Q: The target is a cupin type-2 domain protein from Bacteroidota: MEQNFWLFGTELKILADEQDTEGRYDLIEGTLASRVETPVHLHSKYSEKIYVLEGEFTVFTPNSAVKASMGMSVFIPANTPHVVSAGENEINRALTIASPSGFAKLIREVGTPSMSGNRPVESIDTMDRFLKLSETIGDILLSPPGGRP

The starting binder is a nanobody: QVQLVESGGGLVQPGGSLRLSCAASGSNFSENIMGWYRQAPGKQRELVAHISGYDTKIYADSVKGRFTISRDNAKNTVYLQMNSLKPEDTAVYYCNEARPSSFFPRRIGDDEYDSWGQGTQVTVSS

Here is the predicted structure of the unmutated complex.
Amino acid sequence: MEQNFWLFGTELKILADEQDTEGRYDLIEGTLASRVETPVHLHSKYSEKIYVLEGEFTVFTPNSAVKASMGMSVFIPANTPHVVSAGENEINRALTIASPSGFAKLIREVGTPSMSGNRPVESIDTMDRFLKLSETIGDILLSPPGGRP
Amino acid sequence: QVQLVESGGGLVQPGGSLRLSCAASGSNFSENIMGWYRQAPGKQRELVAHISGYDTKIYADSVKGRFTISRDNAKNTVYLQMNSLKPEDTAVYYCNEARPSSFFPRRIGDDEYDSWGQGTQVTVSS
């Protein structure tokens, strides 16, 4: 089963999913380039714990901005608008624990399997597939990158 | 040079209806995600609804069942039908046109891929 995906220009690796954990959590490794940041979004059906492996991230929520570097972690409760913003390092890498499972399903259904590290050209089909899954997965985009919760 | 022109706002009593329109001038309308956002005084702008180029529709929980977003690609126009209006729907409503890629993670400073209208006032009061 494929473990590496491109989703919205981000490389993601599924380390554990609902089959491994009986639905208790997903474990995902993600990488962001320098100063890349996510849209403002929320996950209505799962929480996230982000543990930094390399580089630095800042997590913005409505009432805080938390900076985390290697070895540090940030918890994002379910249904919390947030942004994850990468720092200045060329490579910023983190583990995400999504609990309960749901995030890995999104990645498998919308993402593009990585065959040889090729970064695919994103299409309007990718975003449309995501939007169709939004209600089921509970992942909702609130604004494009550049916004704050 | 994308221009978005909203219309259809106004004053309406609780329980009433309004239909907002947003006419876009741009060659990529049918590919783009069209959206309605609103901002009440002293509050942050919030999503009301999106519609993709494939007619996939997403609504904020607060408006589900009352509002309907639609688009007419021949007229480059997006609509918001607002029924069963409540005082808490009072806000300036903004039209947004965004490339699908505008929602991808991206480097700060590369955020020129969407356009906003100037807004139309909706007031719901007895």
């Amino acid at each position: 089963m494929e473990q590496n995906f491109w989703l919205f220009g981000t490389e993601l690796k599924i380390l554990a999913d609902e089959q491994d954990t009986e639905g208790r959590y997903d474990l995902i490794e993600g990488t962001l380039a320098s100063r890349v940041e996510t849209p403002v979004h929320l996950h209505s059906k799962y929480s996230e714990k982000i543990y930094v492996l390399e580089g630095e991230f800042t997590v913005f929520t409505p009432n805080s901005a938390v900076k985390a570097s290697m070895g540090m972690s940030v918890f994002i409760p379910a249904n919390t608008p947030h942004v994850v913003s990468a720092g200045e390092n060329e490579i910023n890498r983190a583990l995400t624990i999504a609990s309960p499972s749901g995030f890995a399903k999104l990645i498998r259904e919308v993402g593009t399997p990585s065959m040889s590290g090729n970064r695919p050209v994103e299409s309007i089909d990718t975003m449309d597939r995501f939007l169709k899954l939004s209600e089921t997965i509970g992942d909702i985009l609130l604004s494009p990158p550049g916004g704050r919760p | 040079q994308v221009q978005l022109v909203e219309s259809g706002g106004g004053l309406v009593q609780p329980g009433g209806s309004l239909r907002l329109s947003c006419a876009a001038s741009g060659s990529n309308f049918s590919e783009n995600i069209m959206g309605w956002y609103r901002q009440a005084p002293g509050k942050q702008r919030e999503l009301v609804a999106h519609i993709s180029g494939y007619d996939t529709k997403i609504y904020a929980d607060s408006v589900k069942g009352r509002f309907t977003i639609s688009r007419d690609n021949a007229k480059n126009t997006v609509y918001l039908q607002m029924n069963s209006l409540k005082p808490e729907d009072t806000a300036v409503y903004y039209c947004n046109e965004a490339r699908p890629s505008s929602f991808f993670p991206r480097r700060i400073g590369d955020d020129e891929y969407d356009s906003w209208g100037q807004g139309t006032q909706v007031t719901v009061s007895s």

Where do they meet?

A: Numbering each chain sequentially, the nanobody's CDR2 sits against the target's helical residues from I124 to E135, while CDR3 reaches the loops around F8, S34 to P39, and P145. All structures and outcomes here come from a prediction model, and real binding may differ. Mutated residues are always the nanobody's and their partners the target's. The best design so far is the reference.

Q: In CDR3, P100 rests on I124 and M127, while R106 hydrogen-bonds to the backbones of E37 and P145. Suppose P100→I and R106→N are introduced. What happens to binding?

A: It would likely weaken greatly. The model cannot place this mutant reliably. Losing proline's rigidity or arginine's reach could be responsible.

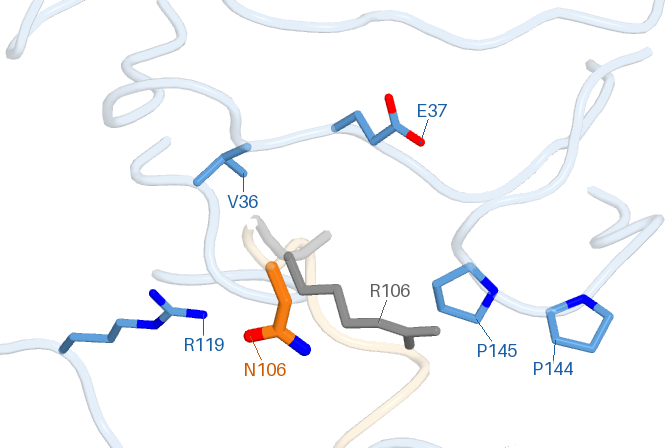
R106→N near target E37 and P145, with the old side chain gray, the new one orange and target residues blue. Here and below, any dashes link polar atoms that lie close in one sampled model; the text goes by what most predictions agree on, which may be fewer bonds.

Q: P105 in CDR3 lies against F8, T38 and P39. What is the verdict on P105→G?

A: Unfavourable; predicted binding goes down, and the pose becomes uncertain. In this version of the loop, glycine may lose the ring's contacts without gaining anything back.

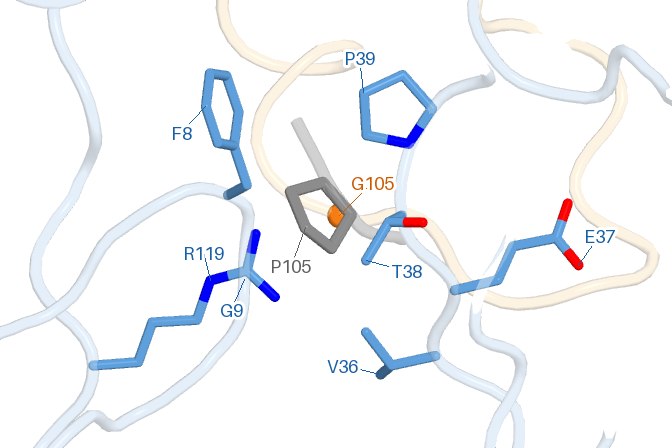
P105→G near target F8, T38 and P39.

Q: I33 in CDR1 only grazes M127 and L131. Evaluate I33→V: better binder, worse, or equivalent?

A: A much worse binder, by prediction, with no dependable pose. Such faint contacts don't explain why losing one carbon costs so much.

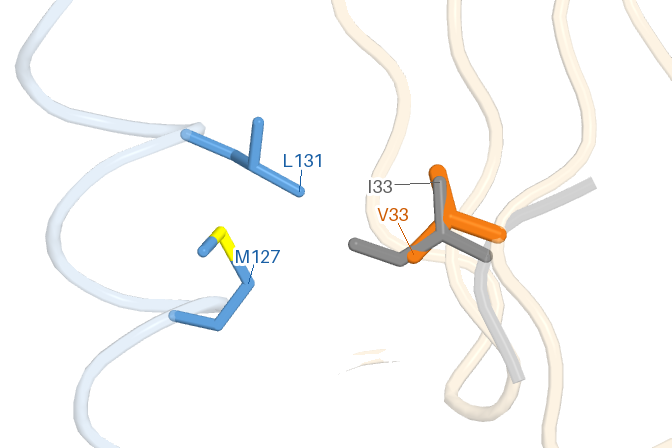
I33→V near target M127 and L131.

Q: R107 in CDR3 hydrogen-bonds to the S34 backbone and lies against R35, another positive charge. What would R107→W do?

A: Binding would probably fall sharply, and no clear pose emerges. The charge repulsion goes, but a rigid indole may be unable to reach the backbone as arginine does.

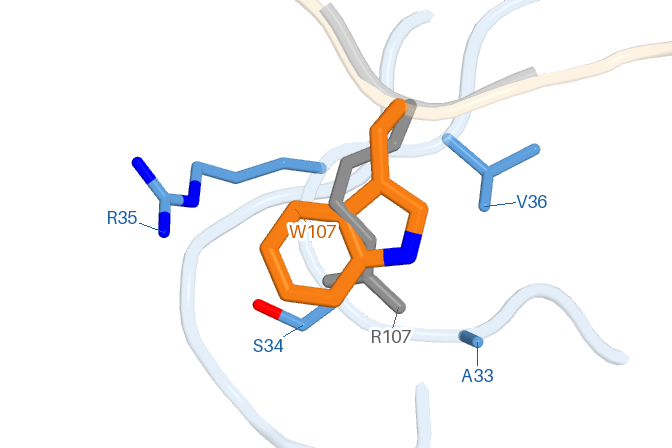
R107→W near target S34 and R35.

Q: F104 in CDR3 contacts F8, E122 and M127. How do you judge F104→T?

A: Favourable; predicted binding goes up, and this becomes the reference. T104 touches V121 and hydrogen-bonds to the E122 backbone, so a small polar residue seems to suit this loop edge. The nanobody's framework Y37 gains a hold on L142, though its R106 loses the backbone bond to E37.

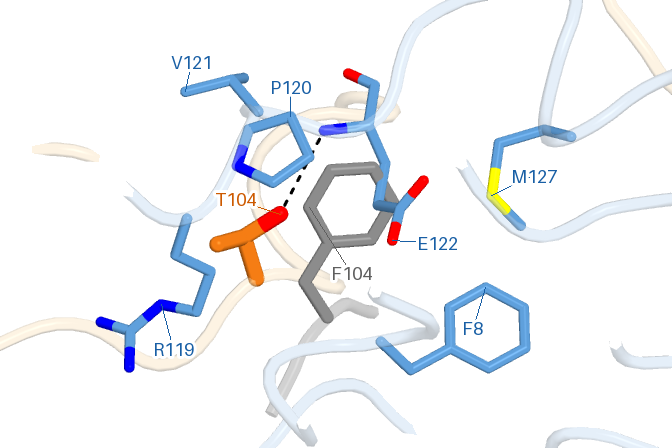
F104→T near target F8, V121, E122 and M127.

Q: I51 in CDR2 brushes L131, and P105 now rests on G9 and V36. Is I51→V with P105→G better, worse, or equivalent?

A: A better binder in the model, and both mutations carry forward. V51 has no consistent partner, but G105 forms a backbone hydrogen bond with F8, using an amide hydrogen that proline lacks. The nanobody's Y37 shifts to S143 and P144. Glycine hurt earlier, so its value may depend on T104 or V51.

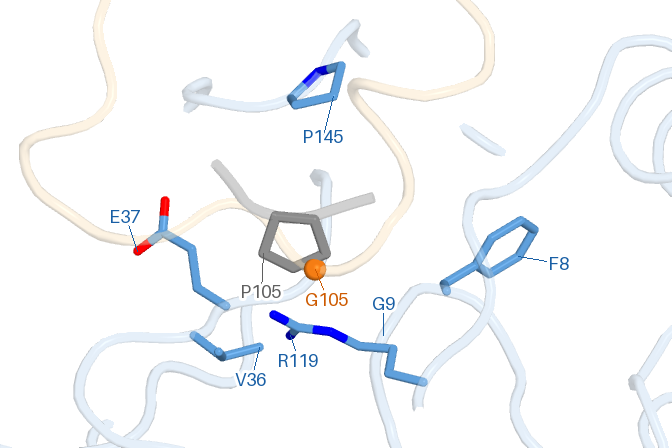
P105→G near target F8, G9 and V36.

Q: T104 touches R119 and V121 and bonds to E122, while G105 bonds to F8. Suppose T104→F and G105→P go in together?

A: Binding would likely drop steeply. F104 returns to F8 and M127, and P105 to F8, T38 and P39, but the hydrogen bonds at both positions vanish. Nonpolar contact apparently cannot replace them, and keeping V51 is not enough.

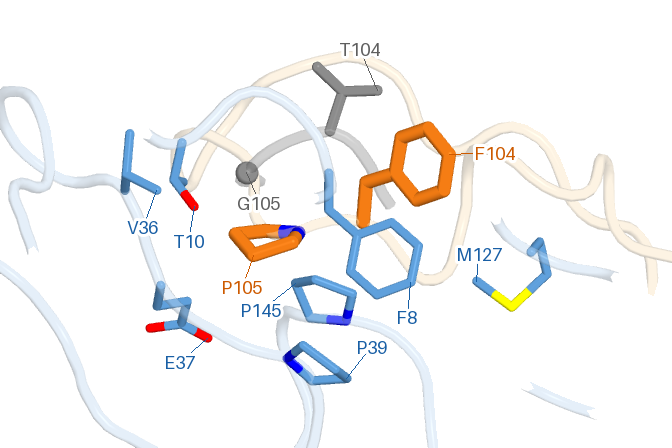
T104→F and G105→P near target F8, P39 and M127.

Q: What is the verdict on G105→P alone, at the residue that bonds to the F8 backbone?

A: Strongly unfavourable; predicted binding goes down. Proline meets F8, T38 and P39 but cannot donate the hydrogen bond. This isolates glycine's contribution in the reference, probably through that bond and its backbone freedom.

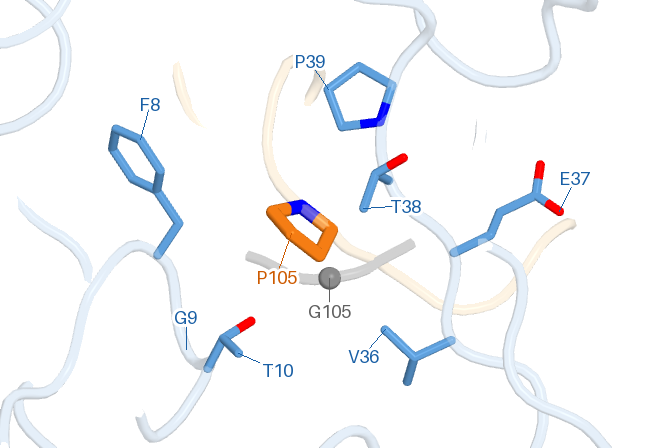
G105→P near target F8, T38 and P39.

Q: S101 in CDR3 skims V121 and E122. R106 again pairs with the E37 backbone and touches P145 and G146. Evaluate S101→T with R106→Y.

A: A far worse binder is predicted, with no trustworthy placement. R106 has more contact to lose, which makes tyrosine the likelier cause, but the mutations are not separated.

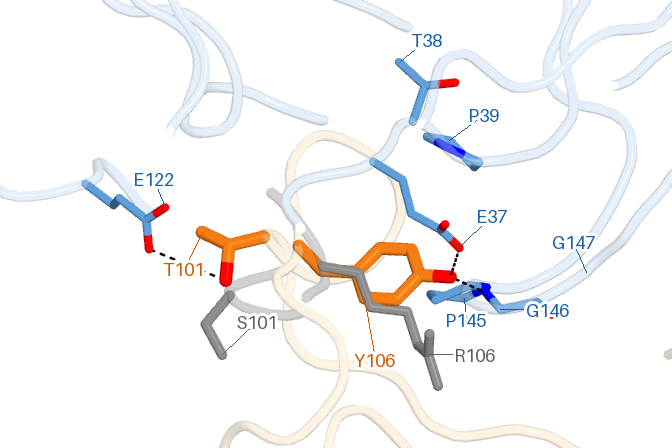
R106→Y and S101→T near target E37, E122, P145 and G146.

Q: S52 in CDR2 hydrogen-bonds to D128, and G105 to F8. What happens with S52→N and G105→E?

A: Binding would probably weaken greatly, and the pose is unresolved. Both enlarge small residues close to the target, so either could crowd the interface.

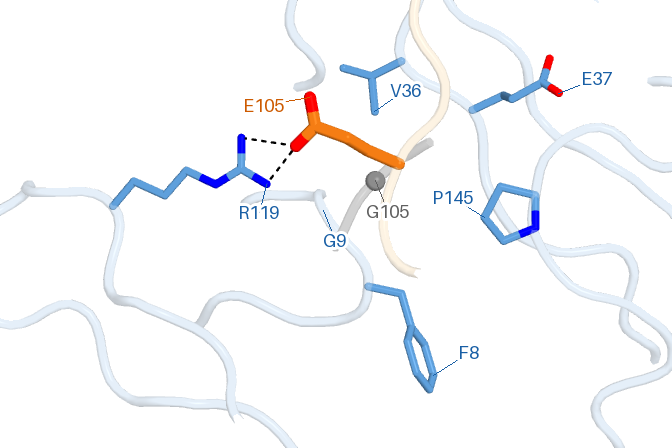
G105→E near target F8, G9 and E37.

Q: P100 lies along S123, I124 and M127. R107 bonds to S34 and touches V36, near the positive R35 and R119. Your verdict on P100→K with R107→W?

A: Very unfavourable; expected binding goes down, with no convincing pose. R107→W already hurt alone in the starting design, so lysine's own effect is unknown.

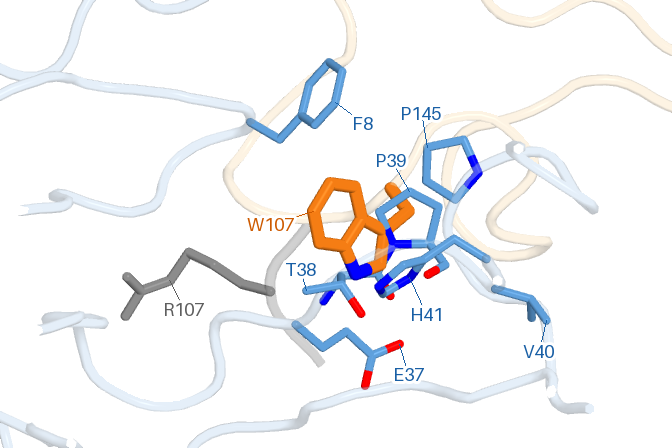
R107→W, with the mutant overlaid on the reference's pose, near target F8, E37 and P39.

Q: Y54 in CDR2 covers I124, D125 and D128, hydrogen-bonding to D125. Is Y54→R better, worse, or equivalent?

A: A worse binder, by prediction. Arginine forms a salt bridge with D125 and still touches I124 and D128. Tyrosine's flat ring may simply fit this helix better than a flexible charged chain.

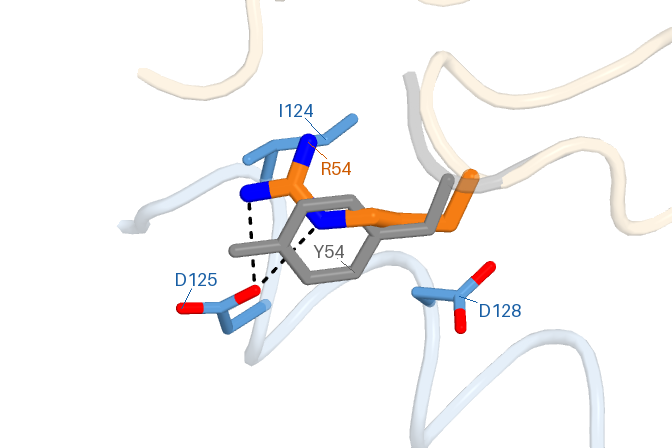
Y54→R near target I124, D125 and D128.

Q: I58 in CDR2 leans on L131, and S101 lightly meets V121 and E122. Suppose I58→F and S101→E are introduced?

A: Binding would likely improve, and both join the reference. F58 reaches E135 and I140, the nanobody's H50 regains contact with L131, and E101 remains marginal. The larger ring plausibly covers more surface, though neither mutation is tested alone.

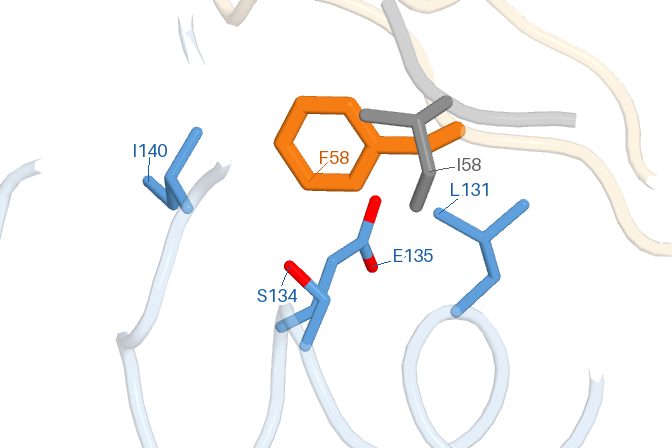
I58→F near target L131, E135 and I140.

Q: S52 bonds to D128, and G105 to F8. How do you rate S52→L with G105→P?

A: Highly unfavourable; predicted binding goes down, and the model finds no secure pose. Neither replacement can donate the original hydrogen bond. Proline was already costly alone, so leucine's share is unclear.

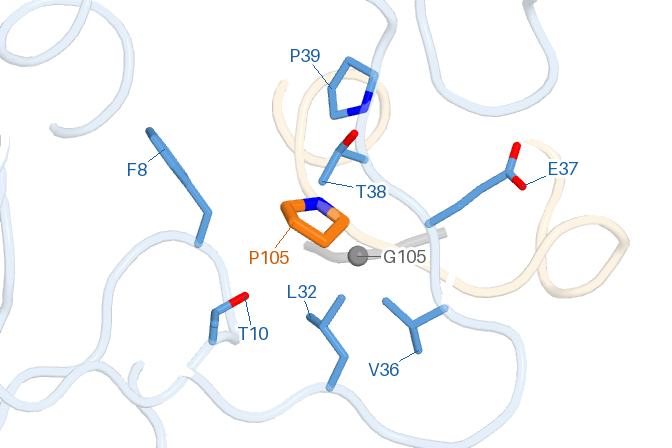
G105→P near target F8, T38 and P39.

Q: E101 hardly meets V121 and E122, while G105 holds the F8 backbone. Evaluate E101→S with G105→P.

A: A much worse binder in the model. S101 gains a backbone bond with E122, and P105 contacts F8, G9, V36 and E37 and bonds to R119. These apparently cannot offset losing glycine and its bond to F8.

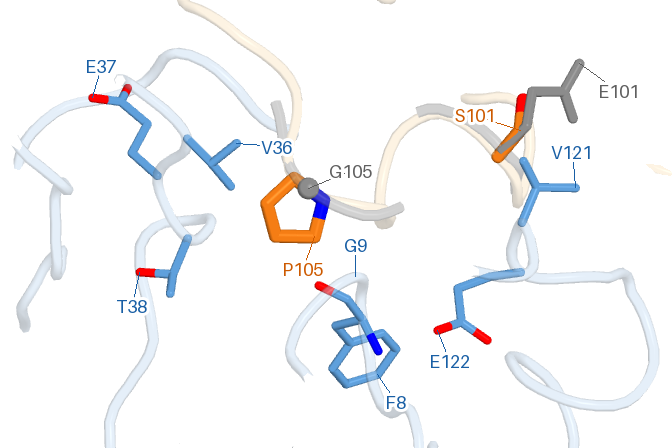
G105→P and E101→S near target F8, V36 and E122.

Q: Y54 spans I124, D125 and D128, and F58 touches E135 and I140. What would Y54→R with F58→I do?

A: Binding would probably weaken. R54 bridges to D125 but loses I124, and I58 falls back to L131. Arginine alone was unfavourable earlier, so this says little about F58's own worth.

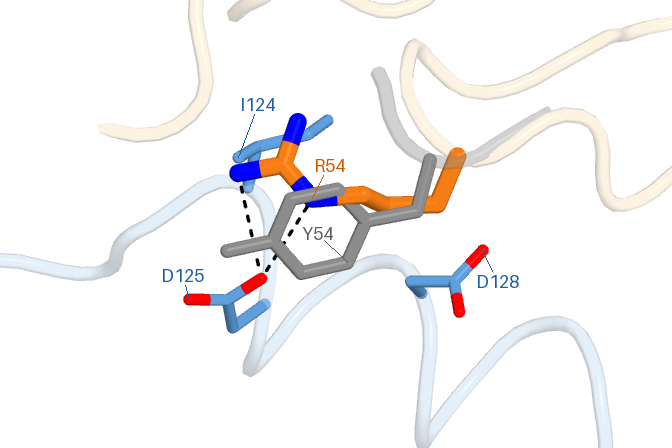
Y54→R near target I124, D125 and D128.

Q: Which design is best overall?

A: The one carrying I51→V, I58→F, S101→E, F104→T and P105→G. It is predicted to bind far better than the start, with a confidently modelled interface: QVQLVESGGGLVQPGGSLRLSCAASGSNFSENIMGWYRQAPGKQRELVAHVSGYDTKFYADSVKGRFTISRDNAKNTVYLQMNSLKPEDTAVYYCNEARPESFTGRRIGDDEYDSWGQGTQVTVSS

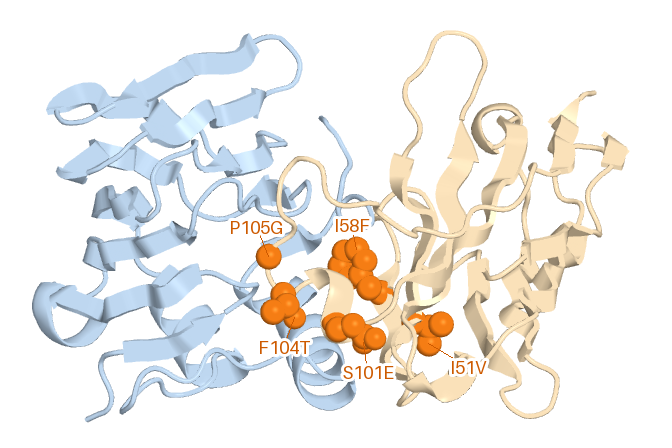
The final complex, with the target pale blue, the nanobody pale orange and side chains that differ from the start as orange spheres.

Q: What does this target want from a binder?

A: Along the target's helix, the predictions favor hydroxyl groups and rings. Nanobody S52 and T56 hydrogen-bond to D128, Y54 covers I124 and bonds to D125, K64 pairs with E135, and F58, gained alongside E101, reaches I140.

At the target's loops, they favor backbone hydrogen bonds. Nanobody F103 supplies nonpolar bulk among F8, P39, M127 and L141. After it come a small polar T104 for E122 and, in that setting, glycine at 105 for F8. R106, R107 and I108 then bond to the backbones of E37, S34 and R35.

They disfavor shortening nanobody I33, arginine at 54, tryptophan at 107, and restoring proline at 105. Replacing P100, R106 or S52 also looks risky, although those mutations appear only in pairs.